# Substitutions in a helical minibinder against CutA

The target was the bacterial divalent-cation tolerance protein CutA: MTSKPSSRQAADSRESRENRDSQWTTLCVVTTTVADAAEADDLGRSLVAAKAAACVQSESITSYYEWDGVLQATPEWRLVCKTLPDALPRLTELLRKQHSYEVPQISMRTELCLQDYAQWLRKQVHA

The starting design was a minibinder of 67 residues: DFEADYAIGVARIHVEAARGESREEQAAVYRRIIERFRRKLARESDPDMREFLRLNIAVFEEALAEL

This is the structural model for those sequences.
């Protein structure tokens, strides 16, 4: 059973820093944008329930772009999905199948995370 | 079970995820997803995606009727 991380001050030594660096591992972050909060909630719940993402963060955004020569300021919702490399195909397929946009923004980046968080992620997602 | 099981799995996920909510909240979820999938279906030309959408709409409609 894992306890909540504490905010202790890290030791200021080269060995302590090197140990932190050796505990870093890769996660995948998939970002998509949807039209409203209800779709964001539906999609976020389904991705976690399907074990395609361990965590889905939702945030309200404003998108600025030009359409037919007119500057738009459109409210949207951004989902930030945390998963592991081997679950990425399943996550991507579920997003593609469910997304309401014809050509949705679906992007992926890799991040480094502490190994304890990655171990928790591993328990939450299936390939 | 192959394509058919995959095709209705999205709807089953949503039904299970909503099961802890009130009947009113579950119905609201199913109705808005049905409408979202119907709009997507109306513009979809890929036969596999069209079949996926039709099958999942049917599962949501059945779940809604059972509330």

The site on CutA spanned two helical stretches and a loop. One stretch ran from Ala38 to Ala50, with the acidic Glu39, Asp41 and Asp42 followed by Arg45 and the small Ser46, Ala49 and Ala50. The other ran from Arg90 through Leu94 to Lys97 and Gln98, leading into a loop bearing His99, Ser100 and Glu102. The binder faced this surface with three helices.

All structures and binding effects described here were computed predictions, not experimental findings. Each step made one substitution in the baseline, the best design up to that point, and was judged against it.

## 1. R36N

Arg36, on the binder's second helix, formed a salt bridge with target Asp42 and lay against Glu39 and Ser100. Replacing it with asparagine was predicted to impair binding severely. The variant could not be placed reliably on CutA, probably because a short, neutral amide supplied neither the reach nor the charge of arginine.

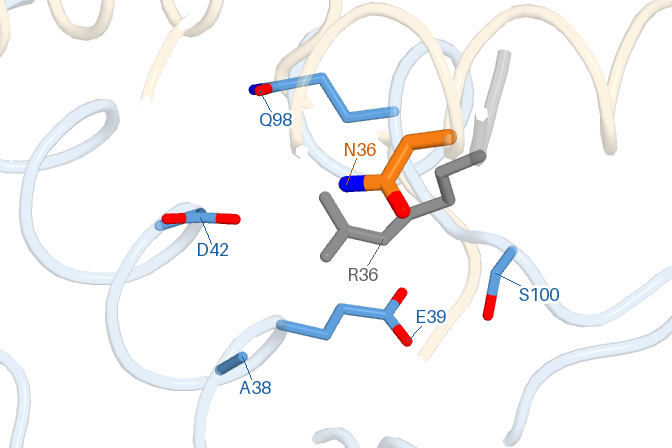
R36N overlaid on the baseline pose, with the old side chain in gray, the new one in orange, and target residues including Glu39, Asp42 and Ser100 in blue. These views use one predicted model apiece and draw its polar contacts as dashes; the text goes by what most predictions agree on, which may be fewer bonds.

## 2. R36Y

The same arginine, the partner of target Asp42, was next changed to tyrosine. This variant ranked far lower and had no well-defined binding mode. Bulk alone seemed insufficient, since a rigid, uncharged ring could not reproduce the salt bridge.

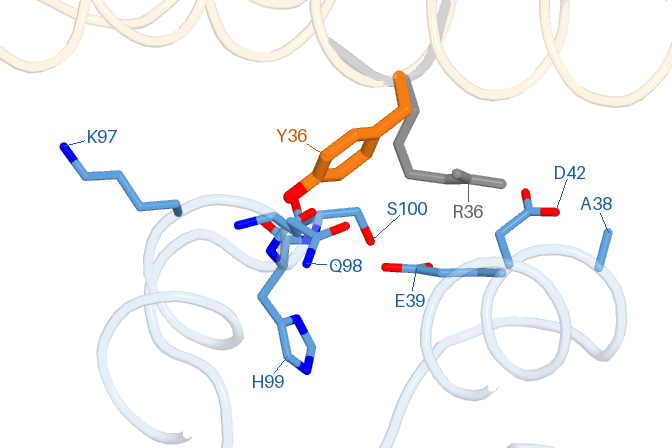
R36Y overlaid on the baseline pose, near target Glu39, Asp42 and Lys97 through Ser100.

## 3. V29G

Binder Val29, in the second helix, only grazed target Asp42. With glycine there, the design ranked far lower, and its position on the target was uncertain. So slight a contact hardly explained the loss, but glycine may have loosened the helix or left a gap in local packing.

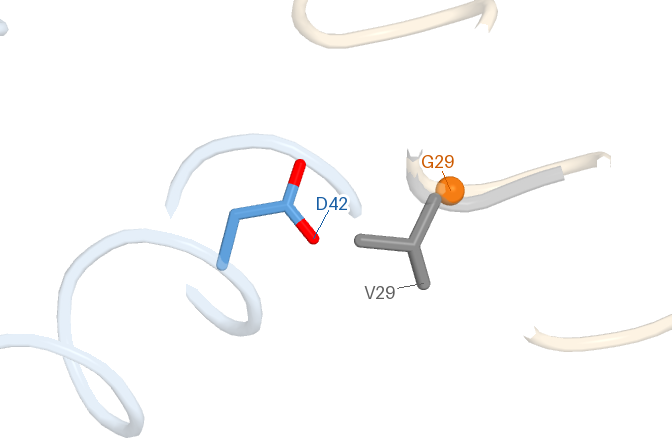
V29G superimposed on the baseline pose beside target Asp42.

## 4. F37T

Threonine replaced binder Phe37, a second-helix residue resting against target Gln98. The substitution was predicted to impair binding greatly, and the starting design remained the baseline. No convincing complex emerged. A small, branched side chain probably covered less surface than the ring and suited the helix less well.

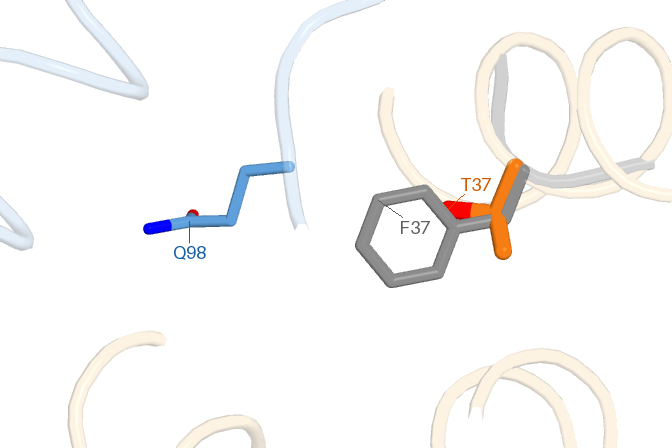
F37T superimposed on the baseline pose beside target Gln98.

## 5. A18L

Ala18, in the binder's first helix, had no consistent contact with CutA. The leucine variant ranked far higher and became the baseline. Leu18 reached target Arg45, plausibly covering the hydrocarbon part of its side chain where alanine had fallen short.

The wider interface shifted too. Binder Tyr6 and Val10 met target Leu94, and binder Lys40 gained a hydrogen bond to the backbone of target Lys97. Meanwhile, binder Val10 and His14 let go of target Gln98, and binder Ile13 left target Ser46.

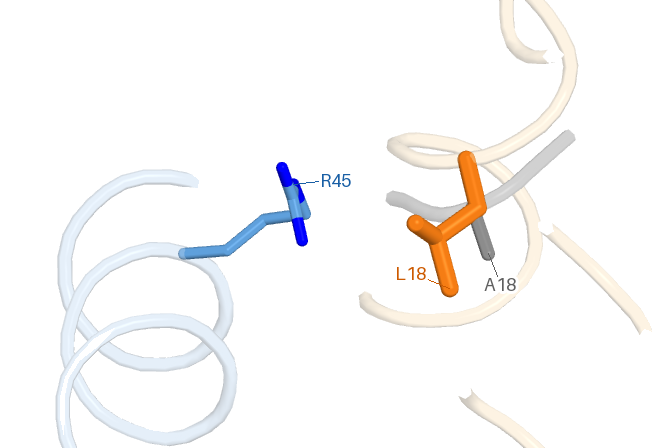
A18L shown with target Arg45.

## 6. S45R

Binder Ser45, a loop residue without a lasting target contact, was changed to arginine. The ranking was essentially unchanged, and the substitution was not kept. Arginine found no steady partner either, presumably because the loop lay too far from CutA.

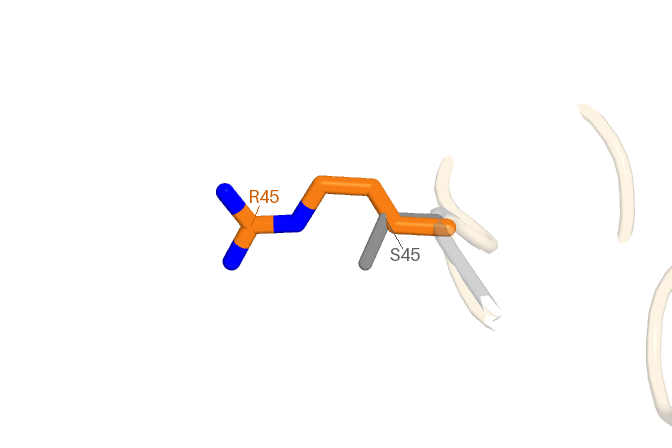
S45R in the binder, with no target residue near enough to be drawn.

## 7. I33N

Ile33, on the binder's second helix, sat against target Asp42. Asparagine in its place was predicted to impair binding sharply, leaving no dependable pose. Although its target neighbor was charged, this position seemed to need a hydrophobic side chain, perhaps to shelter the nearby salt bridges or support the binder's fold.

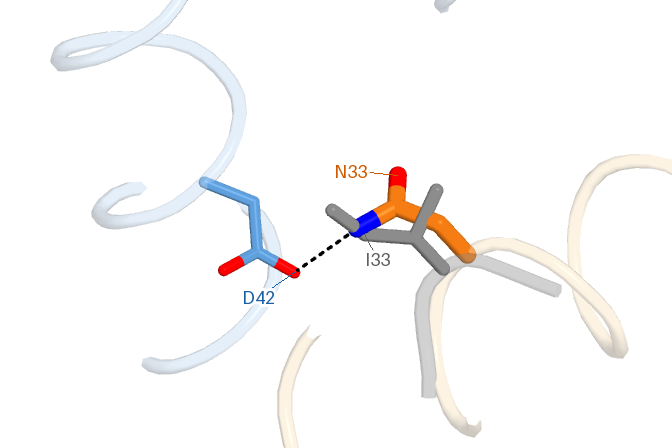
I33N shown with target Asp42.

## 8. L53S

Serine replaced binder Leu53, which brushed target Lys97 from the third helix. The variant ranked about level with the baseline and was not carried forward. Ser53 made no stable target contact. Binder Phe52 picked up target Leu94, while binder Lys40 lost its hydrogen bonds to the backbone of target Arg96 and Lys97. These shifts may have offset one another, or mattered little.

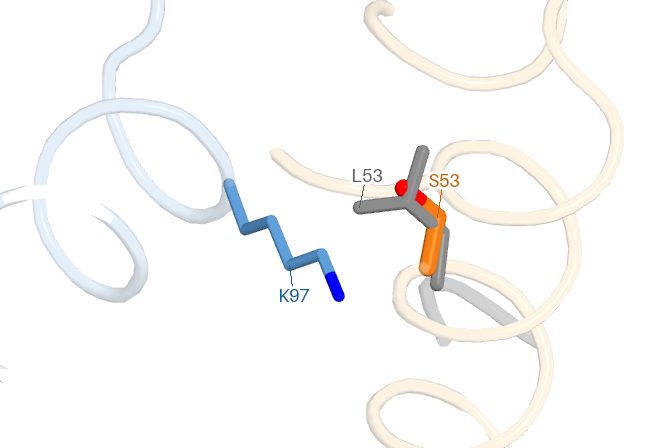
L53S shown with target Lys97.

## 9. R36D

Binder Arg36, still paired with target Asp42 and touching Glu39 and Ser100, was changed to aspartate. The design ranked far lower and had no reliable placement. Beyond removing the salt bridge, the substitution would have brought a negative charge toward an acidic patch, making repulsion likely.

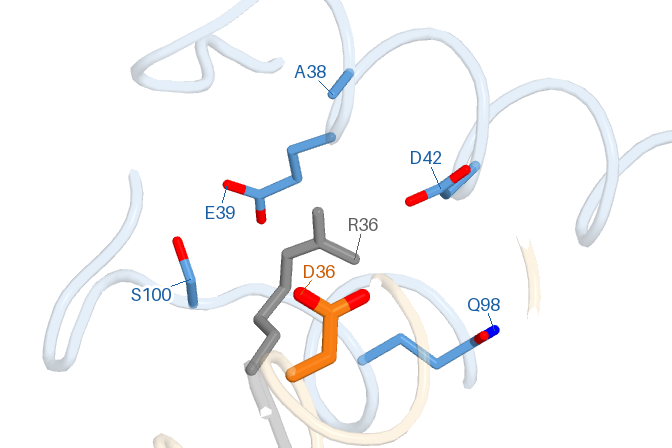
R36D overlaid on the baseline pose, near target Glu39, Asp42 and Ser100.

## 10. E21K

Glu21, in a binder loop, made only glancing contact with target Arg45. Switching it to lysine was predicted to impair binding strongly. Lys21 put a positive charge close to that arginine, probably turning attraction into repulsion. Charges can interact over a distance even where side chains scarcely meet.

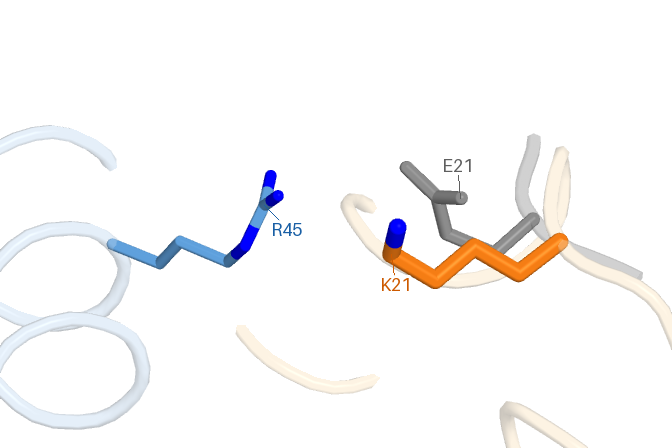
E21K shown with target Arg45.

## 11. F52S

Binder Phe52, on the third helix, lay across target Lys97 and Gln98. The serine variant ranked far lower. Ser52 formed a hydrogen bond with target Lys97 and binder Val10 reached target Ala50, but binder His14 lost target Asp42 and binder Lys40 lost its bond to the target's Lys97 backbone. The new hydrogen bond was apparently a poor exchange for a broad aromatic surface.

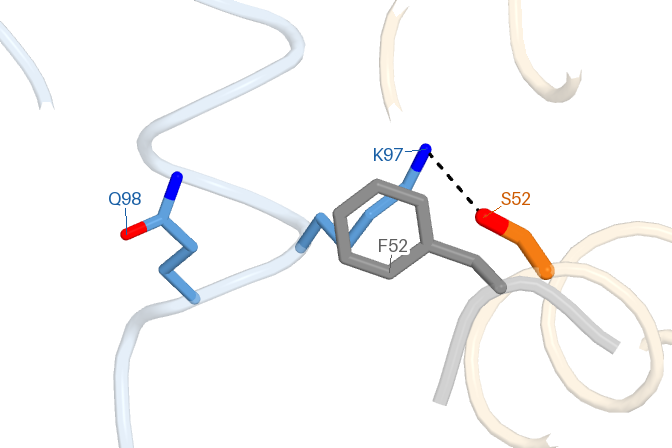
F52S shown with target Lys97 and Gln98.

## 12. I13H

Histidine replaced binder Ile13, which leaned on target Ala49 from the first helix. This was predicted to impair binding severely, and the variant had no clear docking position. A rigid, polar ring may have been hard to accommodate against the target's small, nonpolar alanines.

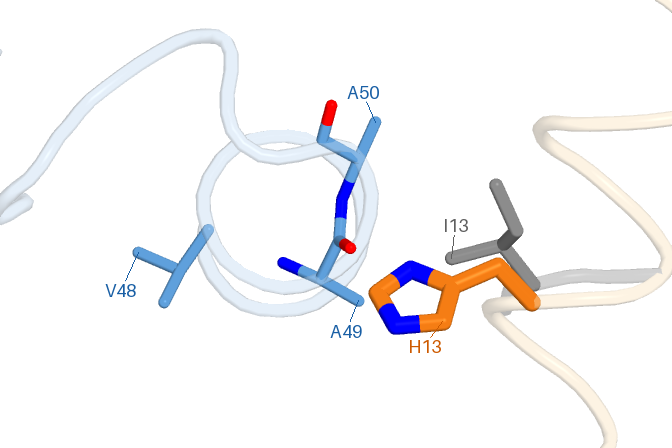
I13H superimposed on the baseline pose beside target Val48, Ala49 and Ala50.

## 13. H14D

Next along that helix, binder His14 contacted target Asp42 and Ser46. With aspartate substituted, the design ranked far lower and gave no trustworthy complex. The likely costs were lost ring packing and a carboxylate facing that of target Asp42.

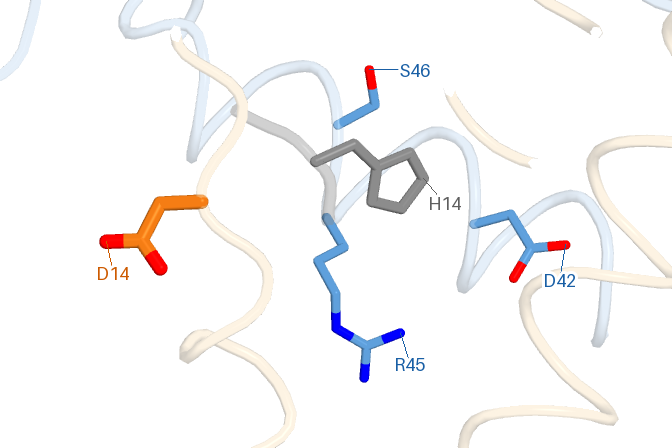
H14D overlaid on the baseline pose, near target Asp42, Arg45 and Ser46.

## 14. R36Y

Tyrosine again replaced binder Arg36, the residue bridging to target Asp42, this time in the baseline containing Leu18. The variant ranked far lower, with its pose unresolved. The added packing on the first helix evidently could not make up for the missing arginine.

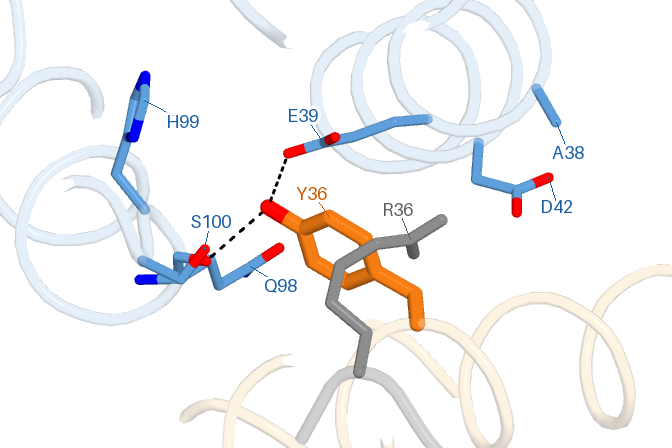
R36Y among target Ala38, Glu39, Asp42 and Gln98 through Ser100.

## 15. V29H

Binder Val29, at the fringe of target Asp42, was changed to histidine. Binding was predicted to be greatly impaired, and no settled arrangement was found. Together with the glycine result, this suggested a need for a compact hydrophobic side chain, though the target contacts alone did not establish why.

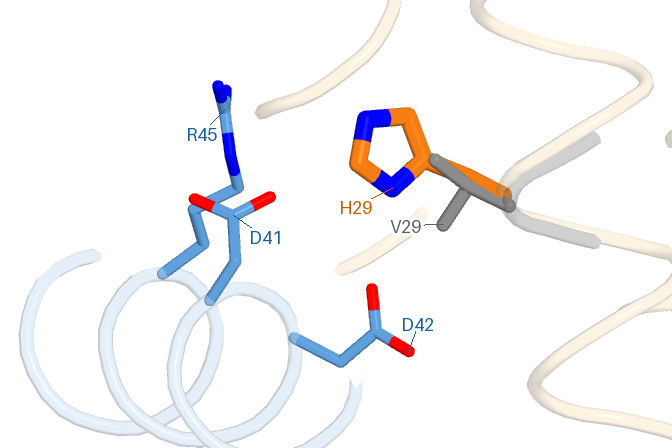
V29H shown with target Asp41, Asp42 and Arg45.

## 16. M49T

Met49, on the binder's third helix, rested against target Arg96 and Lys97. Threonine there was predicted to improve binding, and it joined Leu18 in the baseline. Thr49 kept only the Lys97 contact.

On the first helix, binder Glu3 gained a salt bridge with target Arg90. Binder Tyr6 settled against the same arginine and hydrogen-bonded to the backbone of target Ala50, while binder Val10 lost target Leu94. The shorter side chain may have let the binder seat itself differently, making the benefit indirect.

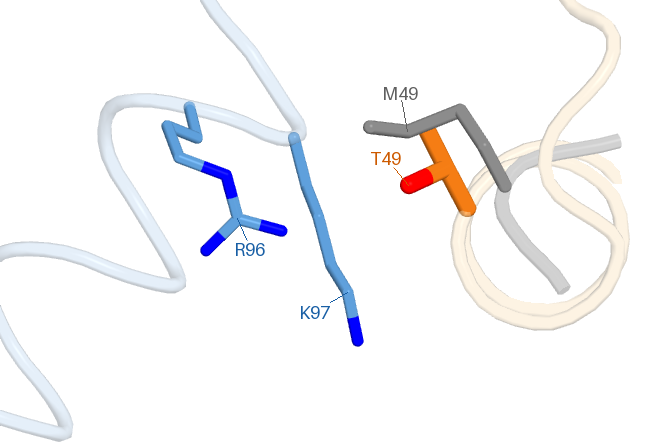
M49T shown with target Arg96 and Lys97.

## 17. I13A

Binder Ile13, in contact with target Ala49, was changed to alanine. The variant ranked higher and became the baseline, retaining Leu18 and Thr49. Ala13 still touched target Ala49, binder Val10 regained target Leu94, and binder Ala17 met target Arg45.

Against those gains, binder Tyr6 lost its bond to the backbone of target Ala50, and binder Arg32 came near the similarly charged target Arg45. A small, helix-favoring residue probably allowed a closer fit, consistent with the poor showing of the bulkier histidine.

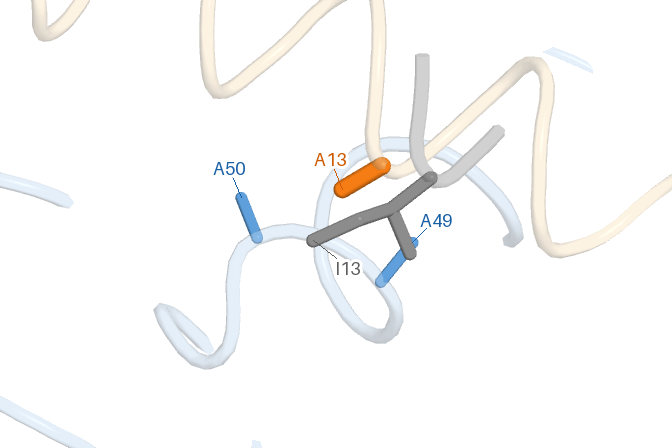
I13A shown with target Ala49 and Ala50.

## 18. R32P

Proline replaced binder Arg32, a second-helix residue that touched target Ala38, formed a salt bridge with Asp42 and lay near Arg45. The design ranked far lower, so the baseline stood. Pro32 had no persistent target contact. Binder Tyr6 gained target Leu94, but binder Glu3 and Ala17 parted from target Arg90 and Arg45, respectively. Lost ion pairing and proline's tendency to distort a helix probably outweighed any relief from repulsion.

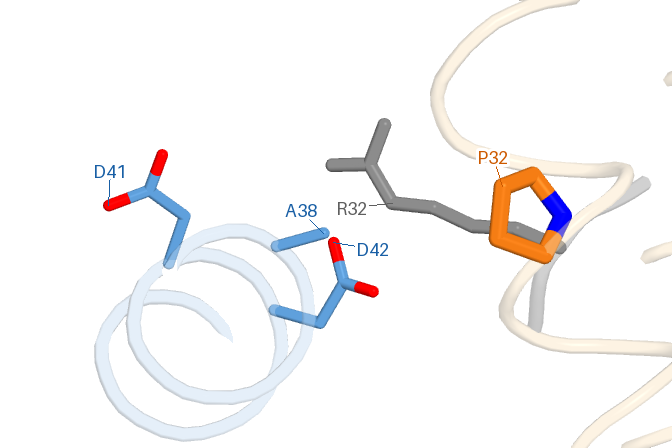
R32P shown with target Ala38, Asp41 and Asp42.

## The final design and what the predictions favored

The best design carried A18L, M49T and I13A: DFEADYAIGVARAHVEALRGESREEQAAVYRRIIERFRRKLARESDPDTREFLRLNIAVFEEALAEL

It ranked far higher than the starting design, and its interface was predicted with confidence.

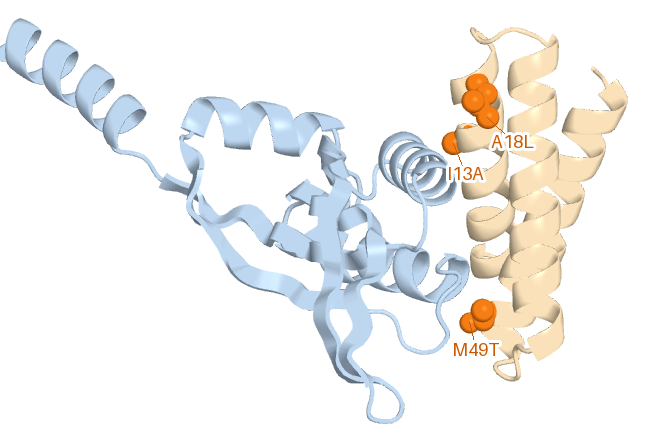
The whole final complex, with CutA in pale blue, the binder in pale orange, and the side chains changed by I13A, A18L and M49T as orange spheres.

The predictions favored long, positively charged side chains facing target Asp42, supplied by binder Arg32 and Arg36. Asparagine, tyrosine and aspartate all ranked far lower at position 36. Around these salt bridges, the preferred binder residues were the hydrophobic Val29 and Ile33, along with His14.

On the first helix, the favored size depended on the surface opposite: alanine at position 13 against target Ala49, but leucine at position 18 to reach target Arg45. Near that arginine, binder position 21 did much better as glutamate than as lysine.

Along the target's other helical stretch, aromatic rings were preferred, with binder Phe37 on target Gln98 and binder Phe52 across target Leu94, Lys97 and Gln98. Beside them, threonine was favored over methionine at binder position 49. The modelled interface also included binder Glu3 and Tyr6 at target Arg90, binder Val10 at target Ala50 and Leu94, and hydrogen bonds from binder Lys40 and Arg43 to the target backbone, although none of these positions was varied. Binder positions 45 and 53 each tolerated the one substitution tried.

The predictions argued against acidic residues facing target Asp42, small polar replacements for the interface phenylalanines or Ile33, histidine at binder positions 13 and 29, and glycine or proline where they were tried in the second helix. Overall, they favored an intact helical face that paired arginines with CutA's acidic patch and surrounded them with closely fitted nonpolar side chains.